# Fitting a nanobody to the strands of NapD

A surface built from β-strands poses an awkward chemical problem. It tends to be shallow, so a binder has to cover its hydrophobic side chains without a deep pocket to help, while also accommodating nearby charges and exposed backbone groups. The target here was such a surface on the chaperone NapD from Marinobacterium, and the binder was a nanobody (VHH). All structures and effects on binding below are computed, and none was measured.

Target: MDERLHIASLIVYLRTRHLAGFRRWVTGFGNLEIAMESPEGKLVLVAELPSHGAINALLEQLQERPGVLNAVLVYHEELDASRCEEPLPQPATATDVVRIAGES

Starting nanobody: QVQLVESGGGLVQAGGSLRLSCAASGRTSSLVVMAWFRQAPGKEREFVAAVLIEGITFYADSVKGRFTISRDNAKNTVFLQMNSLKPEDTAVYYCAAQVRIRRLPYASEYDYWGQGTQVTVSS

Here is the predicted structure of the unmutated complex.
């Protein structure tokens, strides 16, 4: 069982007319938070993800969002994510893919 | 352990300028965010500005256009250039740092704090 937790921090540059839609999109994730935003469209996001591949998938999704000018990873930390002595059996599917809470 | 030491505070006339410095020492390799907060008498400590390790900056609305935050990663030092100072800027200014990015405007989410430096802006 891979029990590692990846904490990733990302900077997103966004055209300001898209900010409201972007905030709504972020709320569709259970594992993504806006840590700071500026009126000119700079945002800091923090994500908890299961793998490097999930980080890359999130970056790709961000780059494809309407109004996103750039998205870059600025911090990454890998932790042992075990919360109990024996983690429950994991679903076998797509553990390296960023999960969108609204798309479950 | 990390220690933060501020300098550059003082008394200045309204419209004047000051430059604050904050030197970090100890285990500084992981200071991902460096920031300035300030606290006026009888008020809560409030966010002023932050700079991420890669150089991206954020400012409180009340100081935008007047204050500039910067950092020198080689020296583990953060600066706050304060221009067009107003009496309302009078406060103790604190340097703070995060070892992991969390919400930047929230003082409770910072790992290390300096002792503060007094800035007094006279009318």
């Amino acid at each position: 069982m891979d029990e590692r937790l990846h904490i990733a921090s990302l900077i997103v540059y966004l055209r300001t007319r898209h900010l409201a839609g972007f905030r709504r999109w972020v709320t569709g994730f259970g594992n993504l938070e806006i840590a700071m935003e500026s009126p000119e469209g700079k945002l800091v996001l923090v994500a908890e993800l299961p793998s490097h591949g999930a980080i890359n998938a999130l970056l790709e999704q961000l780059q494809e969002r309407p109004g996103v000018l750039n998205a870059v990873l600025v911090y990454h930390e890998e932790l042992d994510a075990s919360r109990c002595e024996e983690p429950l059996p994991q679903p076998a599917t797509a553990t390296d893919v960023v999960r969108i809470a609204g798309e479950s | 352990q990390v220690q933060l030491v501020e300098s550059g505070g003082g008394l200045v006339q309204a419209g004047g300028s000051l430059r604050l410095s904050c030197a970090a020492s100890g285990r500084t390799s992981s200071l991902v965010v460096m920031a300035w907060f300030r606290q006026a008498p009888g008020k809560e400590r409030e966010f002023v500005a932050a700079v991420l390790i890669e150089g991206i900056t954020f400012y409180a609305d009340s100081v935008k256009g007047r204050f500039t935050i910067s950092r020198d990663n080689a020296k583990n030092t953060v600066f706050l250039q304060m221009n067009s100072l107003k009496p309302e800027d009078t406060a103790v200014y604190y340097c703070a740092a995060q070892v992991r990015i969390r919400r930047l405007p929230y003082a409770s989410e910072y790992d290390y704090w300096g002792q503060g430096t007094q800035v007094t802006v006279s009318s």

Numbering runs sequentially along each chain, with no antibody scheme. Substitutions are always in the binder, and each mutant was made from and compared with the incumbent, the best design up to that point.

## L104M

L104 in CDR3 shared a backbone hydrogen bond with the target's A35 and lay against its M36. With methionine, the predicted interface was far better than the starting one. M104 kept both contacts and also reached the target's V44 as the pose shifted. Its longer, unbranched side chain probably fitted further into this hydrophobic patch. L104M was carried forward.

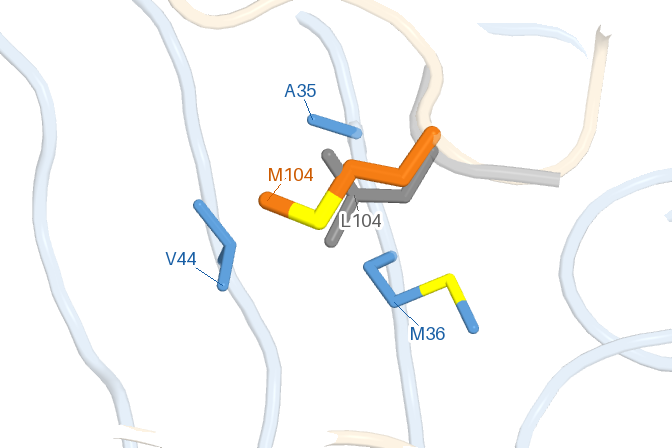
L104M beside target A35, M36 and V44, with the old side chain gray, the new one orange and target residues blue. Each close-up shows one of several predicted models, with close polar atoms joined by dashes; a bond that most other predictions lack is treated as absent in the text.

## T57V, F58L and Y59F

In CDR2, T57 made a backbone hydrogen bond to the target's K42, F58 covered target M36, E37, S38, K42 and V44, and Y59 had no consistent contact. The predicted effect on binding was severely detrimental. The mutant could not be placed reliably on the target. Losing the broad F58 ring was a plausible cause, but these substitutions came together.

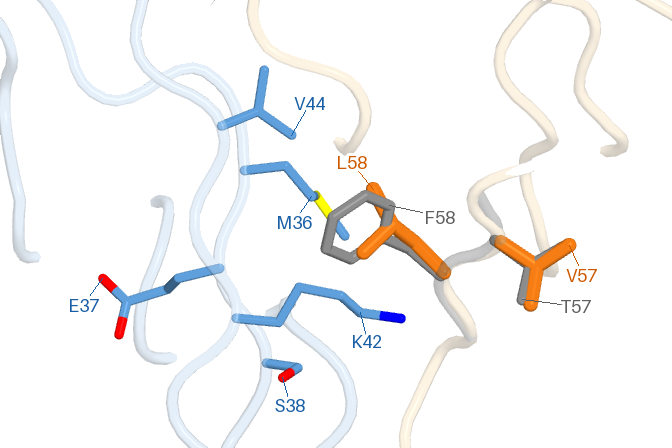
T57V and F58L overlaid on the earlier pose, near target M36, E37, S38, K42 and V44.

## Y106T

Y106 in CDR3 had no persistent contact with the target. With threonine there, the binder was predicted to bind about as well as before. The pose moved, but T106 found no partner either, suggesting that the ring contributed little in this design. The incumbent stayed.

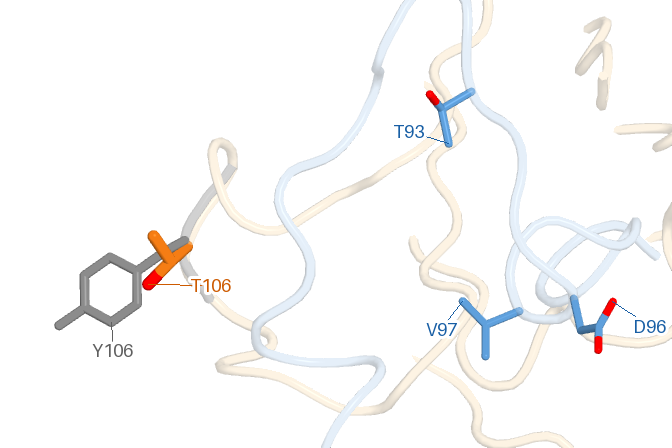
Y106T with target T93, D96 and V97.

## R100L

R100 in CDR3 rested on the target's I7 and formed a salt bridge with its E77. The modelled interface for R100L was far worse than the incumbent's. In a shifted pose, L100 only grazed target Y75 and E77. Arginine offers a long aliphatic stem and a charged tip, and leucine apparently replaced neither.

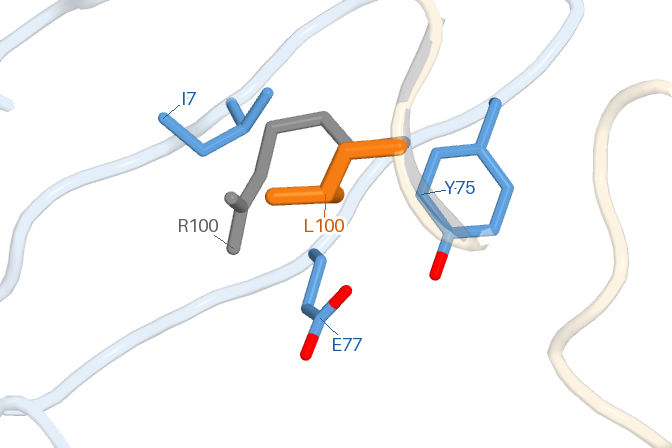
R100L with target I7, Y75 and E77.

## F58K and Y59H

F58 spanned the target's M36–S38 stretch, K42 and V44, while Y59 had no regular partner. The computed effect of the pair was strongly unfavorable, and no dependable pose emerged. Lysine would replace a flat hydrophobic face with a positive charge close to the target's K42, which could explain this, although Y59H may have contributed.

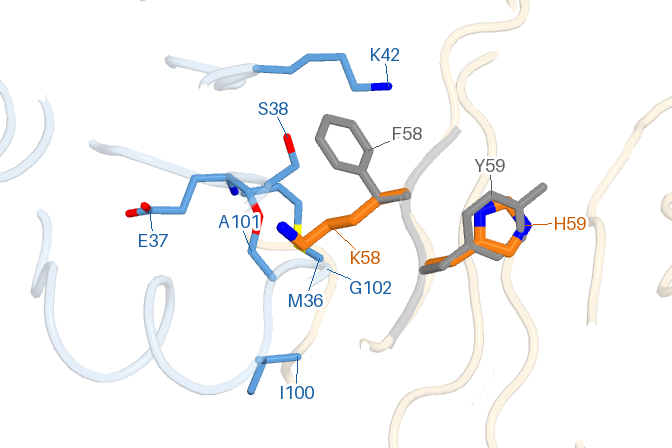
F58K and Y59H overlaid on the earlier pose, with target residues including M36, E37, S38 and K42.

## M104L and P105S

M104 touched target A35, M36 and V44, and P105 also leaned on M36. This mutant was expected to bind far less well. L104 kept the backbone bond and M36 but lost V44, and S105 made no lasting contact. As the pose moved, the binder's I101 gained target S9 while its R100 lost the E77 salt bridge. Undoing L104M could account for much of the drop, leaving the role of P105S uncertain.

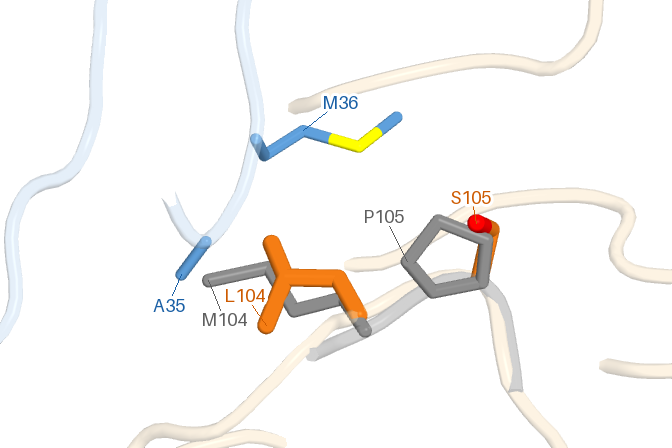
M104L and P105S beside target A35 and M36.

## E54Q

E54 in CDR2 lay against the target's V74. With glutamine, the predicted interface was better than the incumbent's. In an adjusted pose, Q54 kept that packing and added a hydrogen bond to the V74 backbone. An amide can donate to a backbone carbonyl, which a charged carboxylate cannot, and it probably cost less to bury beside valine. E54Q was kept.

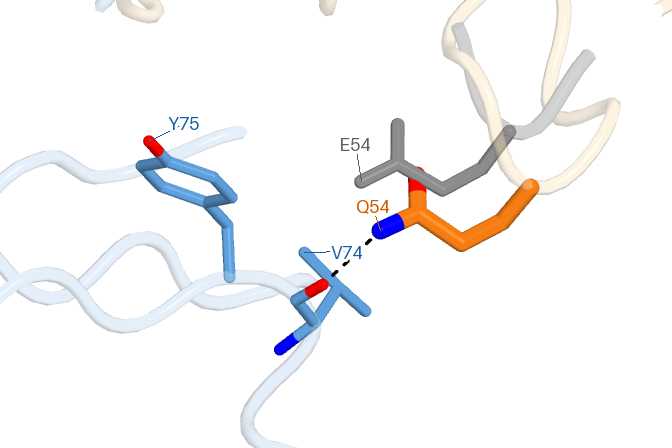
E54Q next to target V74 and Y75.

## F58W

F58 again started out over target M36, E37, S38, K42 and V44. The modelled effect of tryptophan was detrimental. W58 retained M36, K42 and V44, reached target I11 and hydrogen-bonded to the K42 backbone, but it gave up E37 and S38. The pose shifted, perhaps to make room for the larger ring, and the new contacts did not appear to compensate.

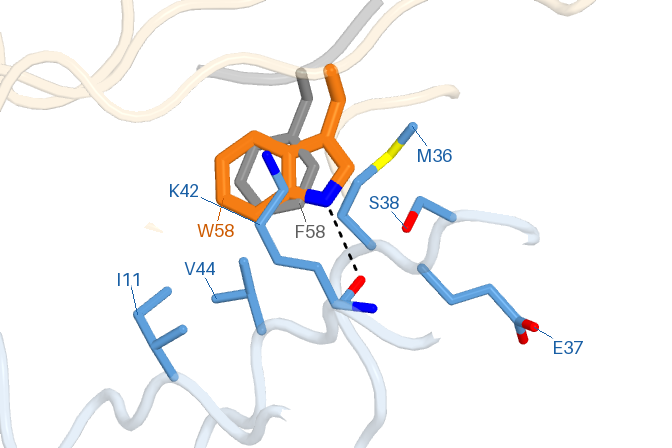
F58W among target I11, M36, E37, S38, K42 and V44.

## E109K

E109 in CDR3 had no stable contact with the target. After this charge reversal, the binder was predicted to bind far worse, and no reliable pose was found. The contacts do not explain that. The glutamate may have supported the shape or charge balance of the arginine-rich loop.

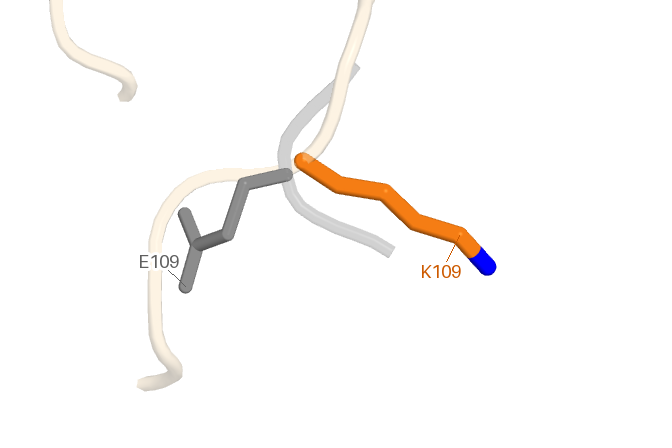
E109K overlaid on the earlier pose, with no target residue close enough to draw.

## V32L, T57P and Y106T

V32 in CDR1 touched the target's Y75, and T57 bonded through its backbone to target K42. In this incumbent, Y106 made a hydrogen bond to the backbone of target D96. The combination gave a better predicted interface.

L32 stayed on Y75, P57 kept the K42 bond, and T106 lost its hold on the target. The pose shifted, and the binder's F58 and I101 lost target S38 and V44, respectively. Leucine may have covered Y75 more fully, or proline may have stiffened CDR2 while its carbonyl remained available for bonding. None was isolated in this background, and all three were carried forward.

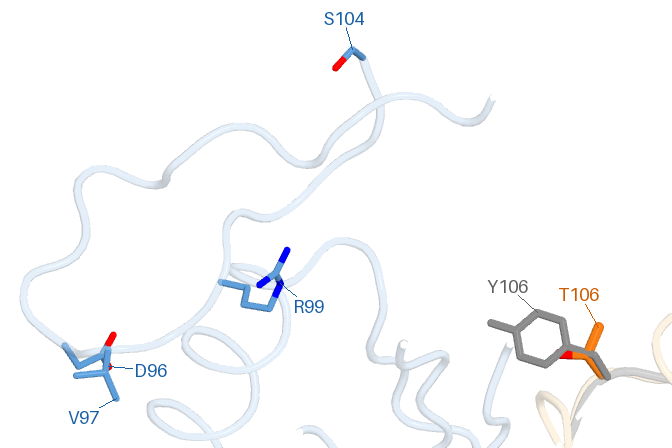
Y106T with target D96, V97, R99 and S104.

## F58L

F58 now sat on target M36, K42 and V44. The predicted effect of leucine alone was severely detrimental. L58 touched the same residues, while the binder's D61 gained target P39 and its R100 lost I7. Touching the same partners need not mean fitting them equally well. With the tryptophan result, this suggested a preference for the size and flatness of a phenyl ring.

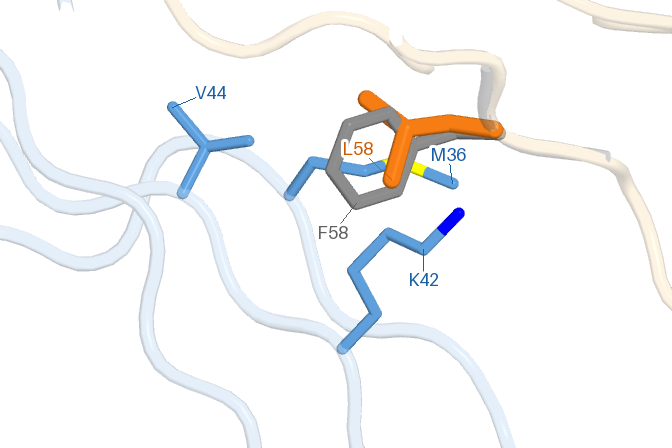
F58L against target M36, K42 and V44.

## R100Y

R100 held its I7 contact and E77 salt bridge on the target. With tyrosine, the binder was expected to bind less well. Y100 lay against E77 in a shifted pose, with neither original interaction. A neutral ring was presumably a poor partner for that carboxylate.

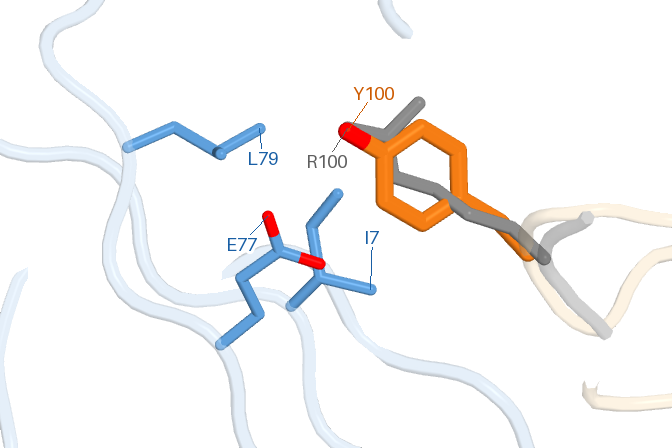
R100Y near target I7, E77 and L79.

## R102L

R102 in CDR3 only brushed the target's A35. The computed interface for R102L was far worse than the incumbent's. L102 settled on target V46, displacing the binder's I101 from it, and R100 traded target I7 for Y75. The shifted pose also brought binder L52 onto target I11 and gave I101 a backbone bond to S9. The new hydrophobic side chain may have pulled CDR3 out of its preferred arrangement.

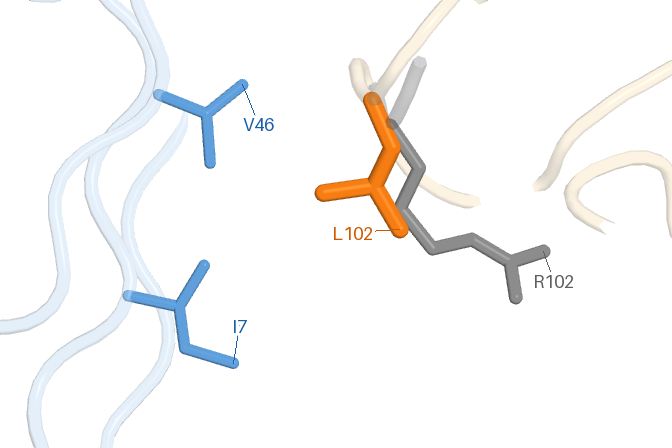
R102L with target I7 and V46.

## R100S

Serine replaced the arginine that bridged target I7 and E77. The predicted effect on binding was unfavorable. S100 made no sustained contact, although the binder's L52 picked up target I11. Like leucine and tyrosine, serine lacked the combination of reach and positive charge that this position seemed to need.

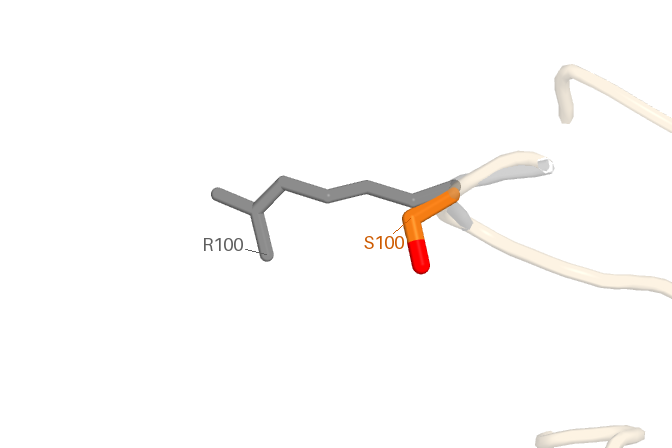
R100S, with no target residue close enough to draw.

## R100Y and R102E

R100 engaged target I7 and E77, and R102 skimmed A35. The double mutant was predicted to bind far worse. Y100 lay on target Y75 and E77 and hydrogen-bonded to the latter, E102 still only skimmed A35, and the binder's R103 lost target E33. The drop exceeded that for R100Y alone, suggesting that R102E added a cost, perhaps by bringing negative charge toward an acidic surface.

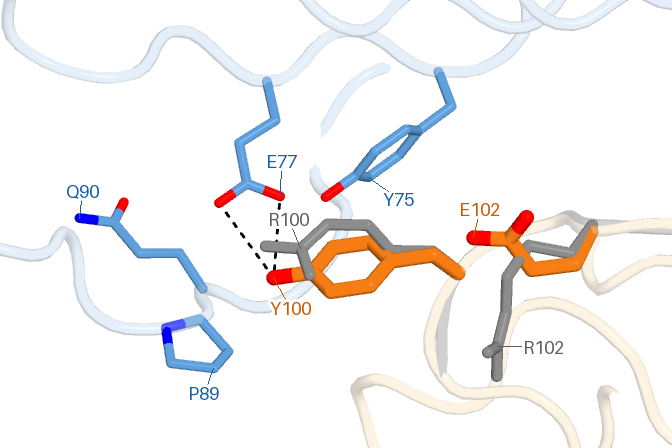
R100Y and R102E with target Y75, E77, P89 and Q90.

## L32F

L32 rested against the target's Y75. The modelled interface with phenylalanine was worse than the incumbent's. F32 still met Y75, and the binder's L52 gained target I11, so the contacts give no clear explanation. The rigid ring may simply have been harder to accommodate.

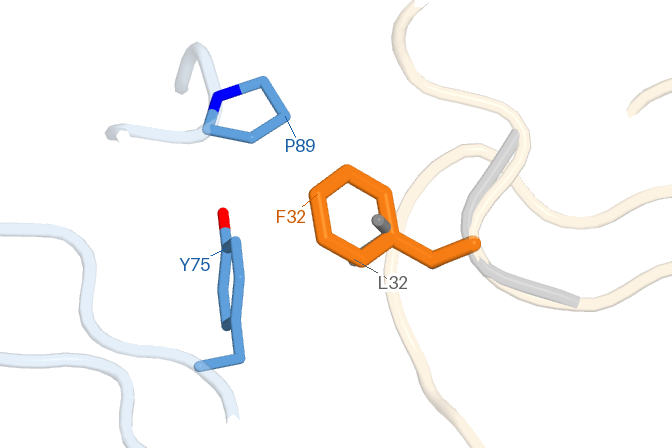
L32F near target Y75 and P89.

## L32A, I53K and P105S

L32 touched target Y75, I53 in CDR2 had no consistent partner, and P105 lay on target M36. The predicted effect was about neutral. A32 and K53 made no steady contacts and S105 hardly reached M36, while the binder's I101 gained target S9 and V44. Either the lost contacts mattered little or gains offset them. The incumbent was retained.

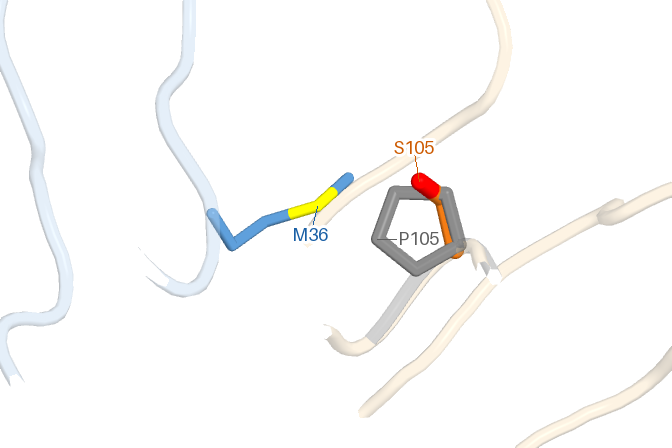
P105S beside target M36.

## I53E and P105D

I53 again had no regular contact, and P105 leaned on the target's M36. With both made acidic, the binder was predicted to bind better. E53 stayed clear of the target and D105 still lay against M36, while the binder's L52 gained target I11 and F58 regained S38. No new salt bridge appeared, so the benefit may have come indirectly from how the loops sat. Both were kept, and neither could be credited alone.

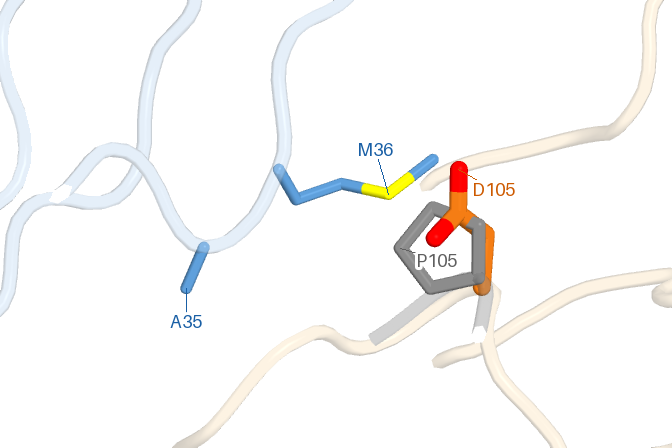
P105D with target A35 and M36.

## I101V

I101 in CDR3 packed against target S9 and V46. The predicted interface for valine was about equal to the incumbent's. V101 kept both contacts, suggesting that isoleucine's extra carbon was dispensable. The incumbent stayed.

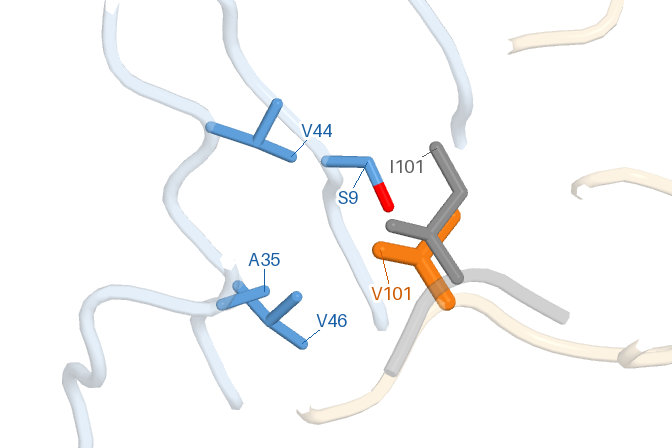
I101V among target S9, A35, V44 and V46.

## The resulting design

The best design overall carried V32L, I53E, E54Q, T57P, L104M, P105D and Y106T. Its interface was predicted with confidence and was far better than the modelled starting interface.

Final nanobody: QVQLVESGGGLVQAGGSLRLSCAASGRTSSLLVMAWFRQAPGKEREFVAAVLEQGIPFYADSVKGRFTISRDNAKNTVFLQMNSLKPEDTAVYYCAAQVRIRRMDTASEYDYWGQGTQVTVSS

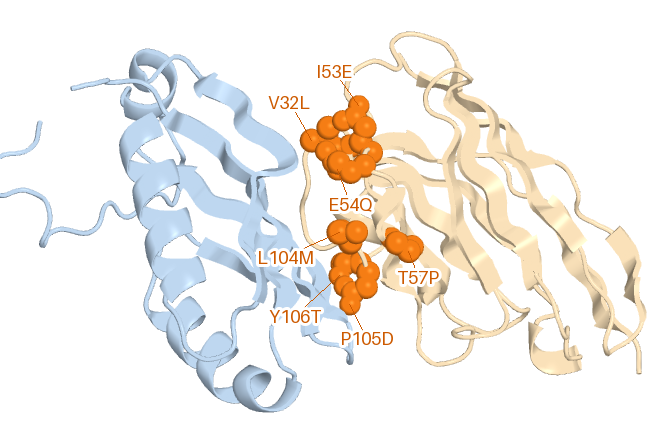
The final complex, with the target pale blue, the binder pale orange and the side chains that differ from the start as orange spheres.

## What this target wants from a binder

The predictions favored covering the target's M36 and V44 with phenylalanine at binder position 58 and methionine at 104. They also favored arginine at 100, spanning target I7 and E77, and a neutral amide at 54 to bond with the target's V74 backbone. Either isoleucine or valine served at 101, over target S9 and V46.

The final model also held backbone hydrogen bonds from binder 57 to target K42 and from 104 to A35. Binder F47 on target M36, L52 and I56 on I11, and the salt bridge from binder K64 to target E40 supplied further contacts, though those binder residues were never varied. Leucine at 32 and the acids at 53 and 105 were favored only in combinations.

The predictions argued against shrinking or enlarging the binder's F58, neutralizing R100, putting phenylalanine at 32 or returning to leucine at 104. They also favored leaving R102 and E109 alone, since substitutions there were costly even though those residues made little or no direct contact.